The patch of target that our antibody covers is mostly helical, with strand edges and loops at its rim. Greasy and aromatic side chains sit in the middle, several acidic ones lie to one side, and an arginine waits at the edge. The target is an antibiotic biosynthesis monooxygenase from Rhodospirillaceae, and the sequence shown may be one domain of it. The binder is an antibody Fv, a heavy and a light variable domain.

All the structures and all the outcomes in this document are computational predictions, not laboratory measurements.

Target sequence: MFVAMNRFKVLADQAPAFEAIWRGREGRLGRQPGFLSFHLLRGPAAEGHVLYVSHACWRTEADFEAWAHSEAFAAAHRNGGQTRALLSEGPQFEGFTVVLTEGEDGSA
Starting binder sequence: VH: EVQLVESGGGLVQPGGSLRLSCAASGYTFTTGGMNWVRQAPGKGLEWVGWISLSDGKPTYAADFKRRFTFSLDTSKSTAYLQMNSLRAEDTAVYYCAKHEYLSYGGAWAIAVWGQGTLVTVSS VL: DIQLTQSPSSLSASVGDRVTITCSASQDILLFLNWYQQKPGKAPKVLIYFGDDLLSGVPSRFSGSGSGTDFTLTISSLQPEDFATYYCQQDYSYTVTFGQGTKVEIK

The predicted pose of the binder on its target:
């Protein structure tokens, strides 16, 4: 129902290091109330950076808010300075309310 | 970008009622929340409460639960603050303010503020 | 509810001074503290969020530090435009609270 996206402008020479950080992390979102799915997306290369998007689906915006104010979230982001060194700018957060859903079989 | 304009302030007698409006431009009410914050003359900031823009659920600061009501008109991108049983101590500038999702969405800073509208409660 | 206590309530300083303002929370709020600047007759402006992150466009002389219950706003070299009232604000709980404010005045 709610989609949280973070856009990362990753320095072009840091793209492998950025992906390695995400591949090496232990995923714990699957146990969060209301969590549905997560994807890390590699976008187009541009002048000096590669665009990445984290794409997370939550049952409700309130479920995302509860996660974003959790001790687990705060602990994970206390070390954000090292991740920040891999970015030209950002991250930029965008939140979306889902207004239409269609599955593989045409189900909502 | 997003702009907020409060209106509906003015002089009102004790025990009276007043409805404040917060018109938003450059944004459709789909996510986040609209805060109401007041400031009495010469005093600090006091949070009145907020309303979720996604589901319309309000949360009030304890002192305001019984006398103040939030509502939305999403078709007009407008939030409302209905104030009832007004008292002299409710005299303040009233701001509407939208928080932004910052720092991976975990920081909810109240980043977009209107200019405020003055409410004066006196006999 | 979470109470925020700022210290000092007011201070006088000269241009070029290092200014330090503290905010103490009545319970652990992790990193969920924001700092605002307000000039007379104006709406507040966010300076710092998540304890120590500067909002884009905020001068680098402003810095935040702390976590848990004790937080600090520092202005490394006070400028004429920095004479204002500063507020801390928590967004950890469902109910938002502000500190009582710290007025920074010219000496």
């Amino acid at each position: 129902m709610f989609v949280a996206m973070n856009r990362f402008k990753v320095l072009a020479d840091q793209a492998p290091a950025f992906e390695a950080i995400w591949r090496g992390r232990e995923g714990r979102l699957g146990r969060q109330p209301g969590f549905l799915s997560f994807h890390l997306l590699r976008g187009p290369a541009a002048e000096g950076h590669v665009l990445y998007v984290s794409h997370a689906c939550w049952r409700t915006e309130a479920d995302f808010e509860a996660w974003a104010h959790s001790e687990a979230f705060a602990a994970a982001h206390r070390n954000g300075g090292q991740t920040r060194a891999l970015l030209s700018e950002g991250p930029q957060f965008e939140g979306f309310t889902v207004v239409l859903t269609e599955g593989e079989d045409g189900s909502a | 970008e997003v702009q907020l304009v409060e209106s509906g302030g003015g002089l009102v007698q004790p025990g009276g009622s007043l409805r404040l409006s917060c018109a938003a431009s450059g944004y459709t009410f789909t996510t986040g929340g609209m805060n109401w914050v007041r400031q009495a003359p010469g005093k600090g900031l006091e949070w009145v409460g907020w309303i979720s823009l996604s589901d319309g659920k309000p949360t009030y600061a304890a002192d305001f639960k019984r006398r103040f009501t939030f509502s939305l008109d999403t078709s007009k991108s407008t939030a409302y603050l209905q104030m009832n049983s007004l008292r002299a101590e409710d005299t303040a500038v009233y701001y509407c303010a939208k928080h932004e999702y910052l720092s991976y969405g975990g920081a909810w800073a109240i980043a977009v503020w209107g200019q405020g509208t003055l409410v004066t409660v006196s006999s | 509810d979470i109470q925020l206590t700022q210290s000092p309530s007011s201070l006088s300083a000269s241009v070029g001074d290092r200014v330090t303002i503290t905010c103490s929370a009545s319970q652990d709020i992790l990193l969920f503290l924001n700092w605002y600047q307000q000039k007379p007759g104006k709406a507040p402006k966010v300076l710092i969020y998540f304890g120590d992150d500067l909002l884009s466009g905020v001068p680098s002389r402003f810095s935040g530090s702390g976590s848990g219950t004790d937080f600090t706003l520092t202005i490394s070299s006070l400028q004429p435009e920095d004479f204002a009232t500063y507020y801390c604000q928590q967004d950890y709980s469902y109910t938002v609270t502000f500190g009582q404010g710290t007025k920074v005045e010219i000496k």

Residues are numbered straight along each chain. On the target, the acidic side is Glu61, Glu65 and Glu71; the greasy middle includes Phe64, Ala68, Phe73 and Phe93; His69 and His77 lie among them, and Arg84 is the basic edge. In the starting model, heavy Tyr101, Tyr104 and Trp108 reach into this surface from the third heavy loop, while light Phe32 and Phe50 cover the helices from the other side. Each variant is compared with the baseline, the best design so far.

## Heavy Ser54Asn/Gly105Pro

Two heavy-chain mutations come together here. Ser54, in the second loop, hydrogen-bonds to target Glu61. Gly105, in the third loop, lies lightly against Asn6, Phe64, Ala68 and Phe93.

The variant is expected to be a weaker binder, so the baseline stays. Neither new residue can be placed with confidence, so there are no new contacts to read. Proline is far more rigid than glycine and may not suit the loop, but the pair can't be separated.

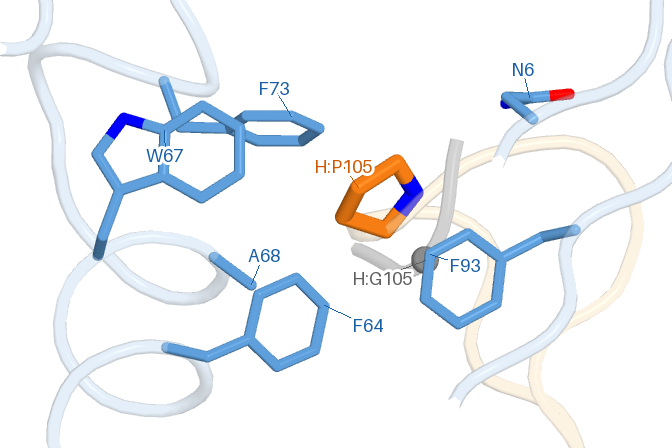
Heavy Gly105Pro near target Phe64, Phe73 and Phe93, with the old side chain in gray, the new one in orange and the target's residues in blue. In every panel, a dashed line is a polar contact in that particular model; the text goes by what most predictions agree on, which may be fewer bonds.

## Heavy Ser103Gly and light Tyr92Arg

Heavy Ser103, in the third loop, grazes target Phe73. Light Tyr92, in the third light loop, makes slight contact with His69.

Predicted affinity rises, and both mutations go into the baseline. The side chain of Arg92 now hydrogen-bonds to the backbone of His69, while Gly103 only brushes Asn6, Pro91 and Phe93. Elsewhere, light Phe32 gains packing on Ser70 and light Tyr94 on Ala66. A long polar side chain reaching a backbone partner is a plausible source of the gain, though the glycine may contribute.

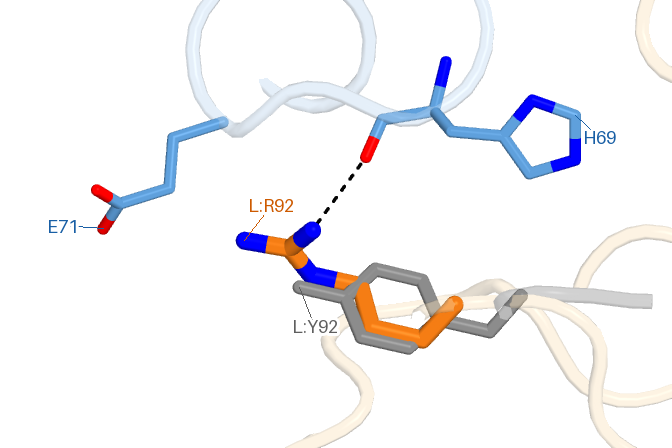
Light Tyr92Arg beside target His69 and Glu71.

## Heavy Tyr104Trp

Heavy Tyr104, in the third loop, packs on target Phe8, His77, Gly80 and Pro91. The mutation exchanges one aromatic ring for a larger one.

Predicted affinity hardly moves, and the baseline stands. Trp104 keeps His77, Gly80 and Pro91 but gives up Phe8, and the light chain loses its packing on Ser70 and Ala66. Probably one flat aromatic surface largely stands in for the other.

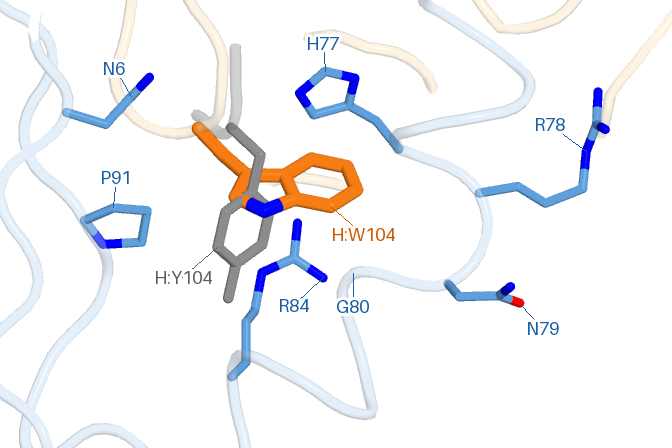
Heavy Tyr104Trp near target His77, Gly80 and Pro91.

## Heavy Tyr101Ala and light Phe32Tyr

Heavy Tyr101, in the third loop, hydrogen-bonds to target Glu61 and Glu65 and packs on Phe64, Glu65 and Phe93. Light Phe32, in the first light loop, packs on Ala68, His69, Ser70 and Phe73.

This variant is expected to be a weaker binder, and we keep the baseline. Neither replacement settles into a confident position. Alanine has no ring to pack and no hydroxyl to hydrogen-bond, which may account for some of the drop; the light-chain mutation could share the blame.

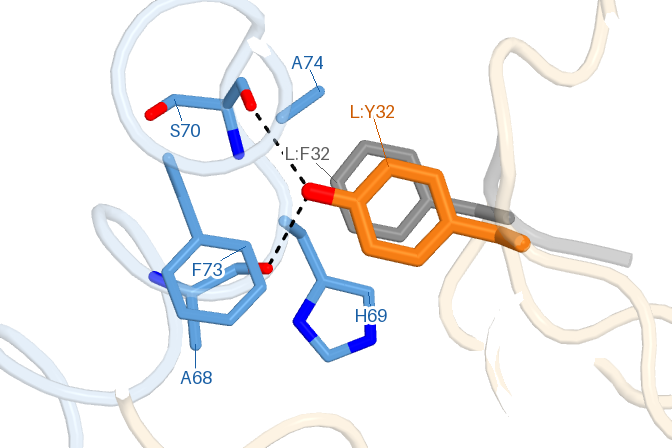
Light Phe32Tyr among target Ala68, His69, Ser70 and Phe73.

## Heavy Lys57Asp and light Asp53Phe

Heavy Lys57, in the second loop, has no steady contact with the target. Light Asp53, in the second light loop, forms a salt bridge with target Arg84.

The two mutations together leave predicted affinity about level, so neither is adopted. Asp57 still touches nothing steadily. Phe53 packs on Asn79, Gly80 and Arg84; perhaps this new packing roughly pays for the lost charge pairing. Heavy Tyr101 also gains packing on Glu61, while light Tyr94 loses Ala66.

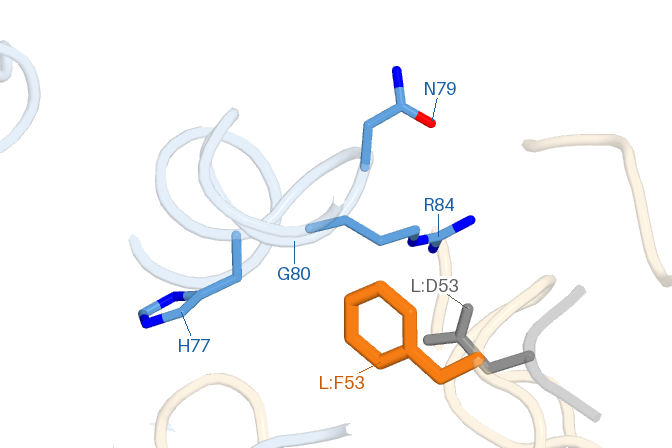
Light Asp53Phe near target Asn79, Gly80 and Arg84.

## Heavy Gly105Glu/Gly106Ala

These neighbouring glycines sit in the third heavy loop. Both lie lightly against target Phe64, Phe73 and Phe93; Gly105 also grazes Asn6, and Gly106 grazes Ala68.

No real change is predicted, and the baseline is kept. Glu105 packs on Phe73, and Ala106 on Phe64 and Phe93. Light Leu31 gains Ala74 and His77, while light Phe32 loses Ser70. The loop seems to accept this pair, but the added packing buys no predicted benefit, possibly because a charged glutamate gains little beside a greasy ring.

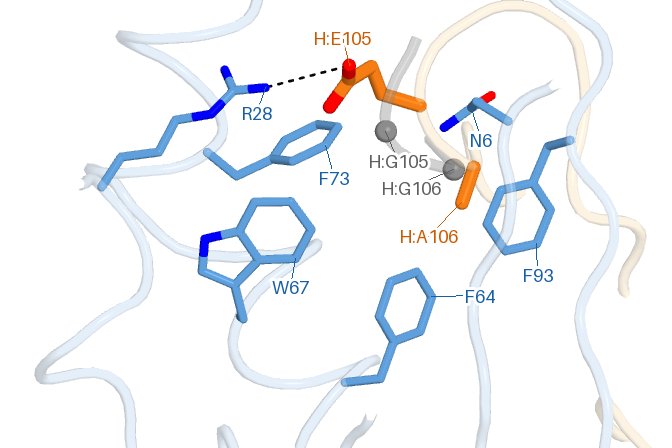
Heavy Gly105Glu and Gly106Ala near target Phe64, Phe73 and Phe93.

## Heavy Tyr101Met/Gly105Phe

We return to Tyr101, with its hydrogen bonds to target Glu61 and Glu65 and its packing on Phe64, Glu65 and Phe93. Alongside it, Gly105 is mutated from the same light touches on Asn6, Phe64, Phe73 and Phe93.

Predicted affinity falls a long way, and the baseline remains. Neither new side chain has a confident position. Methionine is greasy but lacks tyrosine's hydroxyl, and phenylalanine adds much bulk where there was none. Either could hurt, and this variant can't say which does.

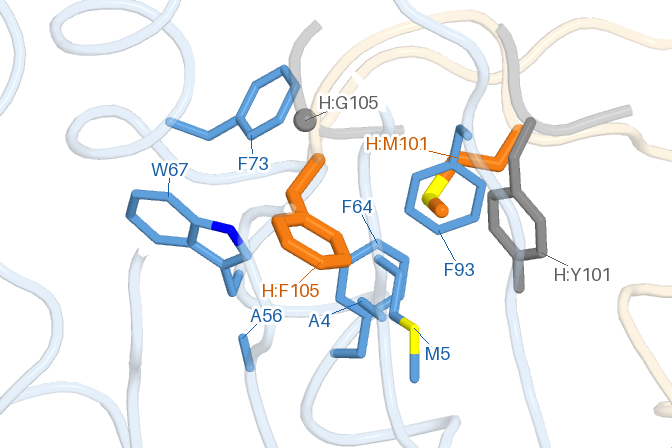
Heavy Tyr101Met and Gly105Phe, laid onto the earlier design's pose, near target Phe64, Phe73 and Phe93.

## Heavy Tyr104His

Here Tyr104 changes again, this time alone and to a smaller ring. In the baseline it packs on target Phe8, His77, Gly80 and Pro91.

The variant is expected to bind about as well as the baseline, which therefore stays. His104 packs only on His77. Heavy Tyr101 gains packing on Glu61, and light Tyr94 loses Ala66. The contact list alone would suggest a loss, so it doesn't explain this result; we can say only that histidine, still aromatic, appears tolerated.

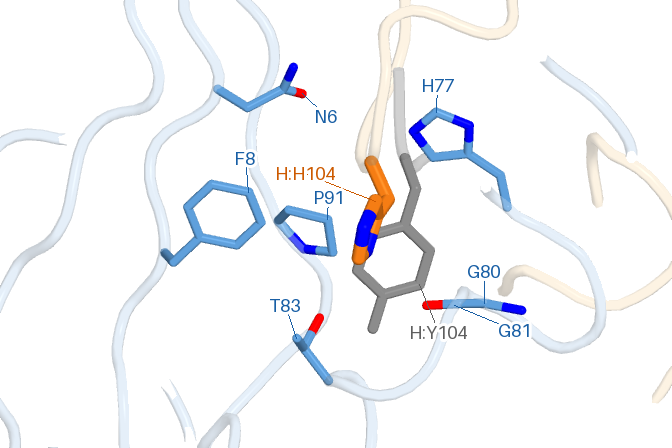
Heavy Tyr104His near target Phe8, His77, Gly80 and Pro91.

## Heavy Tyr104Leu and light Phe32Tyr

Now Tyr104, with those same four packing partners, loses its aromatic ring. The light-chain mutation is Phe32Tyr again, at a residue packing on target Ala68, His69, Ser70 and Phe73.

Predicted affinity falls, and neither mutation is carried forward. Leu104 still packs on His77 and Gly80. Tyr32 is now clearly placed: its side chain hydrogen-bonds to the backbone of Ala68 and Ser70, and it packs on Ala68, His69, Phe73 and Ala74. Those extra bonds don't rescue the variant. Losing the aromatic ring at 104 may matter, but the two effects remain tangled.

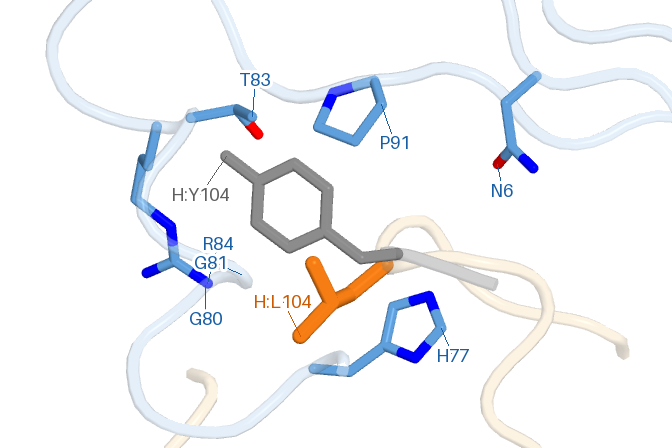
Heavy Tyr104Leu near target His77, Gly80 and Pro91.

## Heavy Gly32Ser and light Asp91Glu

Heavy Gly32, in the first loop, makes a backbone hydrogen bond to target Glu61. Light Asp91, in the third light loop, makes a backbone hydrogen bond to His69 and packs on it.

Predicted affinity is essentially unchanged, and the baseline holds. Both backbone bonds survive, and Glu91 adds a further hydrogen bond to His69. Light Phe32 loses Ser70, and Tyr94 loses Ala66. Both substitutions are modest in size, and glutamate keeps aspartate's charge, which fits a quiet result.

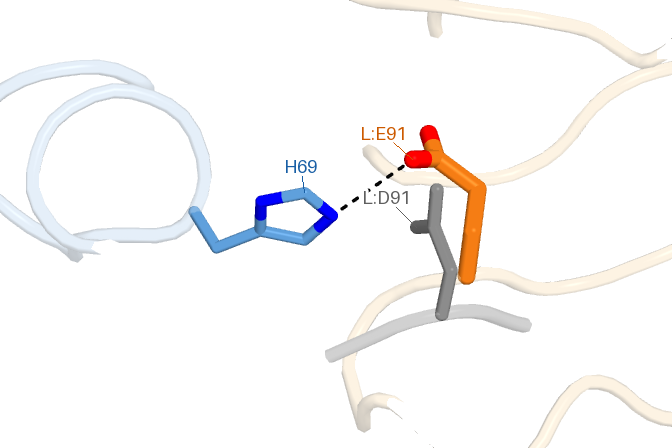
Light Asp91Glu beside target His69.

## Heavy Gly106His

Gly106, in the third heavy loop, sits lightly against target Phe64, Ala68, Phe73 and Phe93. This variant puts a histidine there and changes nothing else.

It is expected to be a weaker binder, so the glycine stays. His106 packs on Phe73, and the backbone of heavy Tyr104 picks up a hydrogen bond to Asn6. In exchange, light Phe32 loses Ser70 and Phe73, and light Tyr94 loses Ala66. The larger side chain may be pushing neighbouring packing aside.

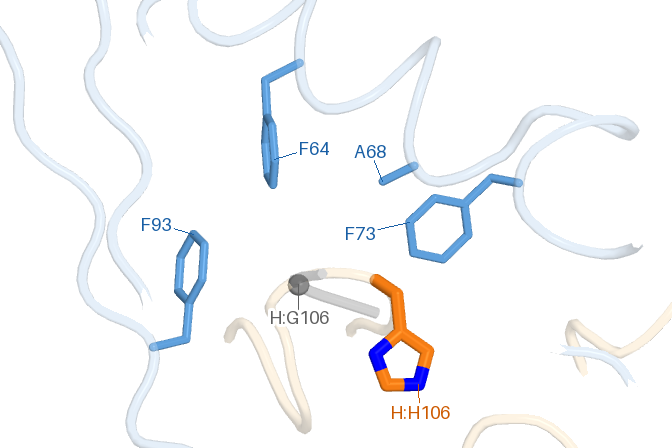
Heavy Gly106His near target Phe64, Ala68, Phe73 and Phe93.

## Light Asp53Trp

Light Asp53 still holds its salt bridge to target Arg84 in the baseline. This single mutation replaces it with the largest aromatic side chain.

The variant is expected to be a stronger binder and becomes the baseline. Trp53 packs on Gly80, Arg84 and Pro91. Heavy Tyr101 gains packing on Glu61, and the side chain of heavy Tyr104 hydrogen-bonds to the backbone of His77. The broad ring probably more than repays the lost charge pairing.

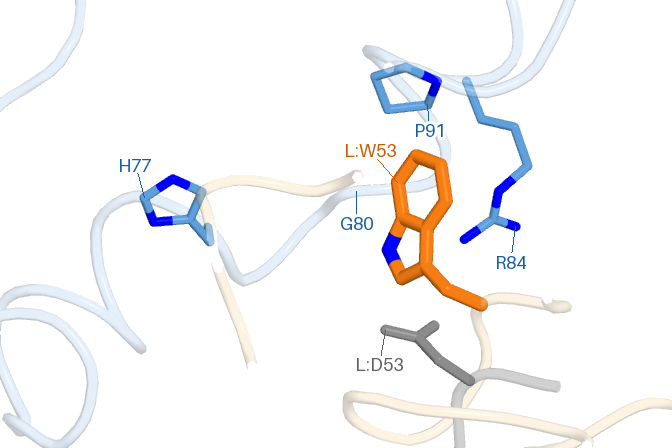
Light Asp53Trp near target Gly80, Arg84 and Pro91.

## Heavy Ser52Arg

Heavy Ser52, in the second loop, has no steady contact with the target. The mutation gives it a long, positively charged side chain.

Predicted affinity rises again, and Arg52 joins the baseline. It forms a salt bridge with Glu65 and packs on Ala62. Light Tyr94 gains packing on Glu65 and His69, though heavy Trp108 gives up a hydrogen bond to His69. Opposite charges meeting on the acidic side of the patch offer a simple likely reason.

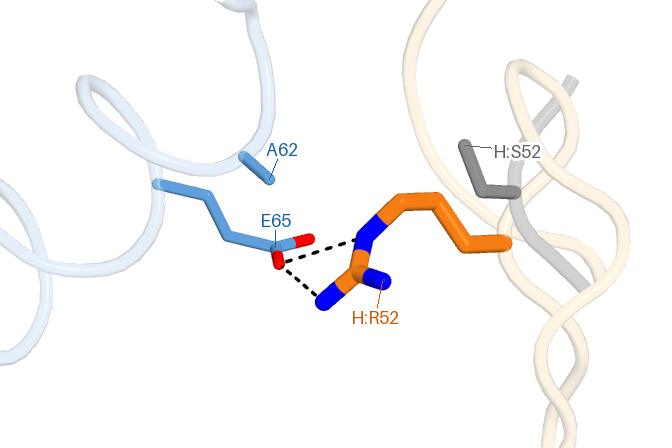
Heavy Ser52Arg near target Ala62 and Glu65.

## Light Asp52Ser

Light Asp52, next to the new Trp53, forms a salt bridge with target Arg84. Serine is polar but carries no charge.

Predicted affinity falls, and Asp52 is retained. Ser52 finds no steady contact. The heavy chain shifts its contacts: Thr30, Thr31 and Arg52 gain some, while Tyr104 loses its bond to His77 and its packing on Thr83, and Gly105 loses its backbone bond to Asn6. Losing the charge pairing with Arg84 is the likeliest cause.

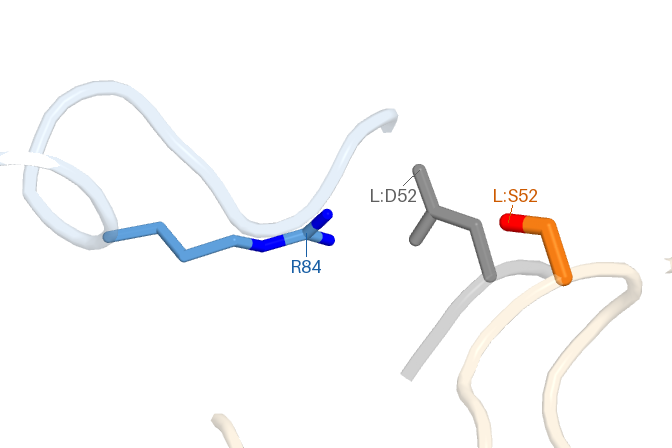
Light Asp52Ser near target Arg84.

## Heavy Gly32Ala/Leu102Met

Heavy Gly32 keeps its backbone hydrogen bond to target Glu61. Leu102, in the third loop, just grazes Phe93.

This variant is expected to enhance affinity, and both mutations enter the baseline. Yet the contacts look the same: Ala32 keeps the backbone bond, and Met102 still only grazes Phe93. The interface doesn't explain the gain, nor can we tell which mutation brings it.

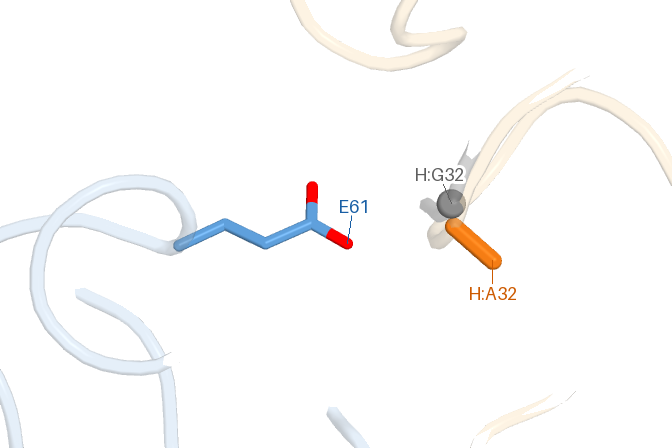
Heavy Gly32Ala beside target Glu61.

## Heavy Gly105Phe

Here Gly105Phe stands on its own. In the current baseline, Gly105 makes a backbone hydrogen bond to target Asn6.

The variant is expected to be a much weaker binder, and the glycine stays. Curiously, Phe105 keeps that bond and packs on Asn6, Phe8, Trp22, Phe73 and His77. Light Tyr94 even gains a hydrogen bond to the backbone of Glu65, while heavy Tyr104 loses Thr83 and Ala107 loses Phe73. The contacts don't account for so large a drop; a cost in crowding is one possible reading.

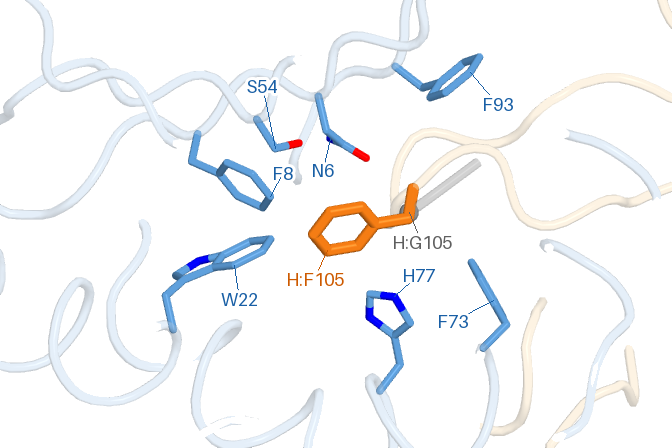
Heavy Gly105Phe near target Asn6, Phe8, Trp22, Phe73 and His77.

## Heavy Trp108Thr

Heavy Trp108, late in the third loop, packs on target Glu65 and His69. Threonine is much smaller and not aromatic.

Predicted affinity falls, and Trp108 is kept. Thr108 hydrogen-bonds to His69, but the broad packing is gone. Heavy Tyr104 also loses Thr83, and light Tyr94 loses His69. One polar contact probably can't replace so much aromatic surface.

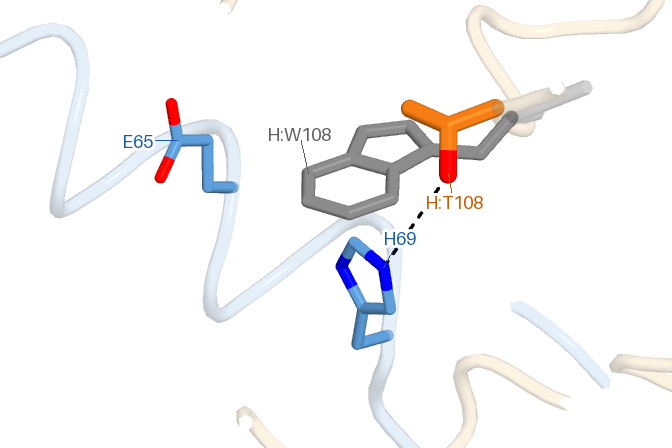
Heavy Trp108Thr near target Glu65 and His69.

## What this target wants

The best design overall is the baseline we now hold, carrying heavy Gly32Ala, Ser52Arg, Leu102Met and Ser103Gly with light Asp53Trp and Tyr92Arg. It is predicted to bind far more strongly than the starting design.

Final binder sequence: VH: EVQLVESGGGLVQPGGSLRLSCAASGYTFTTAGMNWVRQAPGKGLEWVGWIRLSDGKPTYAADFKRRFTFSLDTSKSTAYLQMNSLRAEDTAVYYCAKHEYMGYGGAWAIAVWGQGTLVTVSS VL: DIQLTQSPSSLSASVGDRVTITCSASQDILLFLNWYQQKPGKAPKVLIYFGDWLLSGVPSRFSGSGSGTDFTLTISSLQPEDFATYYCQQDRSYTVTFGQGTKVEIK

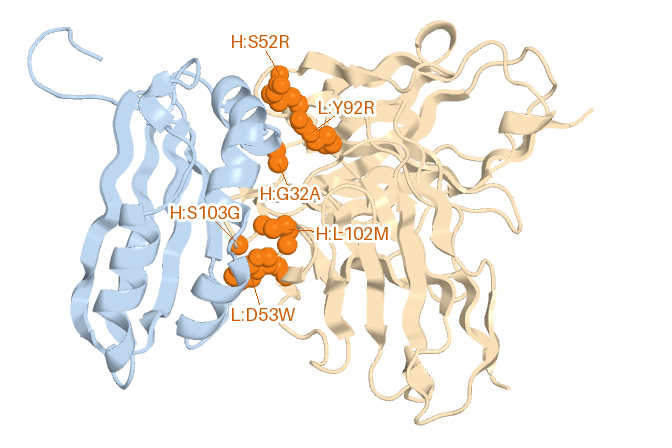
The whole final complex, target in pale blue and binder in pale orange, with the side chains that differ from the start shown as orange spheres.

The predictions favor meeting this target's charges with opposite ones. On its acidic side, an arginine at heavy 52 pairs with Glu65; at its basic edge, light Asp52 is worth keeping for Arg84. Beside that aspartate, light 53 favors a broad aromatic: tryptophan is predicted to help, while phenylalanine, tested with another mutation, comes out level.

In the third heavy loop, the predictions favor aromatic side chains. Trp108 does better than threonine. At 104, tyrosine, tryptophan and histidine look similar, and leucine appears only in a weaker pair. Tyr101 both packs and hydrogen-bonds to the glutamates; its replacements fare badly, though always in company. Light Phe32 likewise looks best left alone, with the same doubt. At light 92, arginine reaching the backbone of His69 is favored, although it arrived with heavy Ser103Gly.

What to avoid is bulk at the heavy-chain glycines. Phenylalanine at 105 is predicted to be very costly and histidine at 106 harmful, even where they add contacts, whereas the smaller change at 106, paired with glutamate at 105, is merely neutral. So more contact is not automatically better here: the predictions favor broad rings and matched charges where the surface has room for them, and a slim loop between.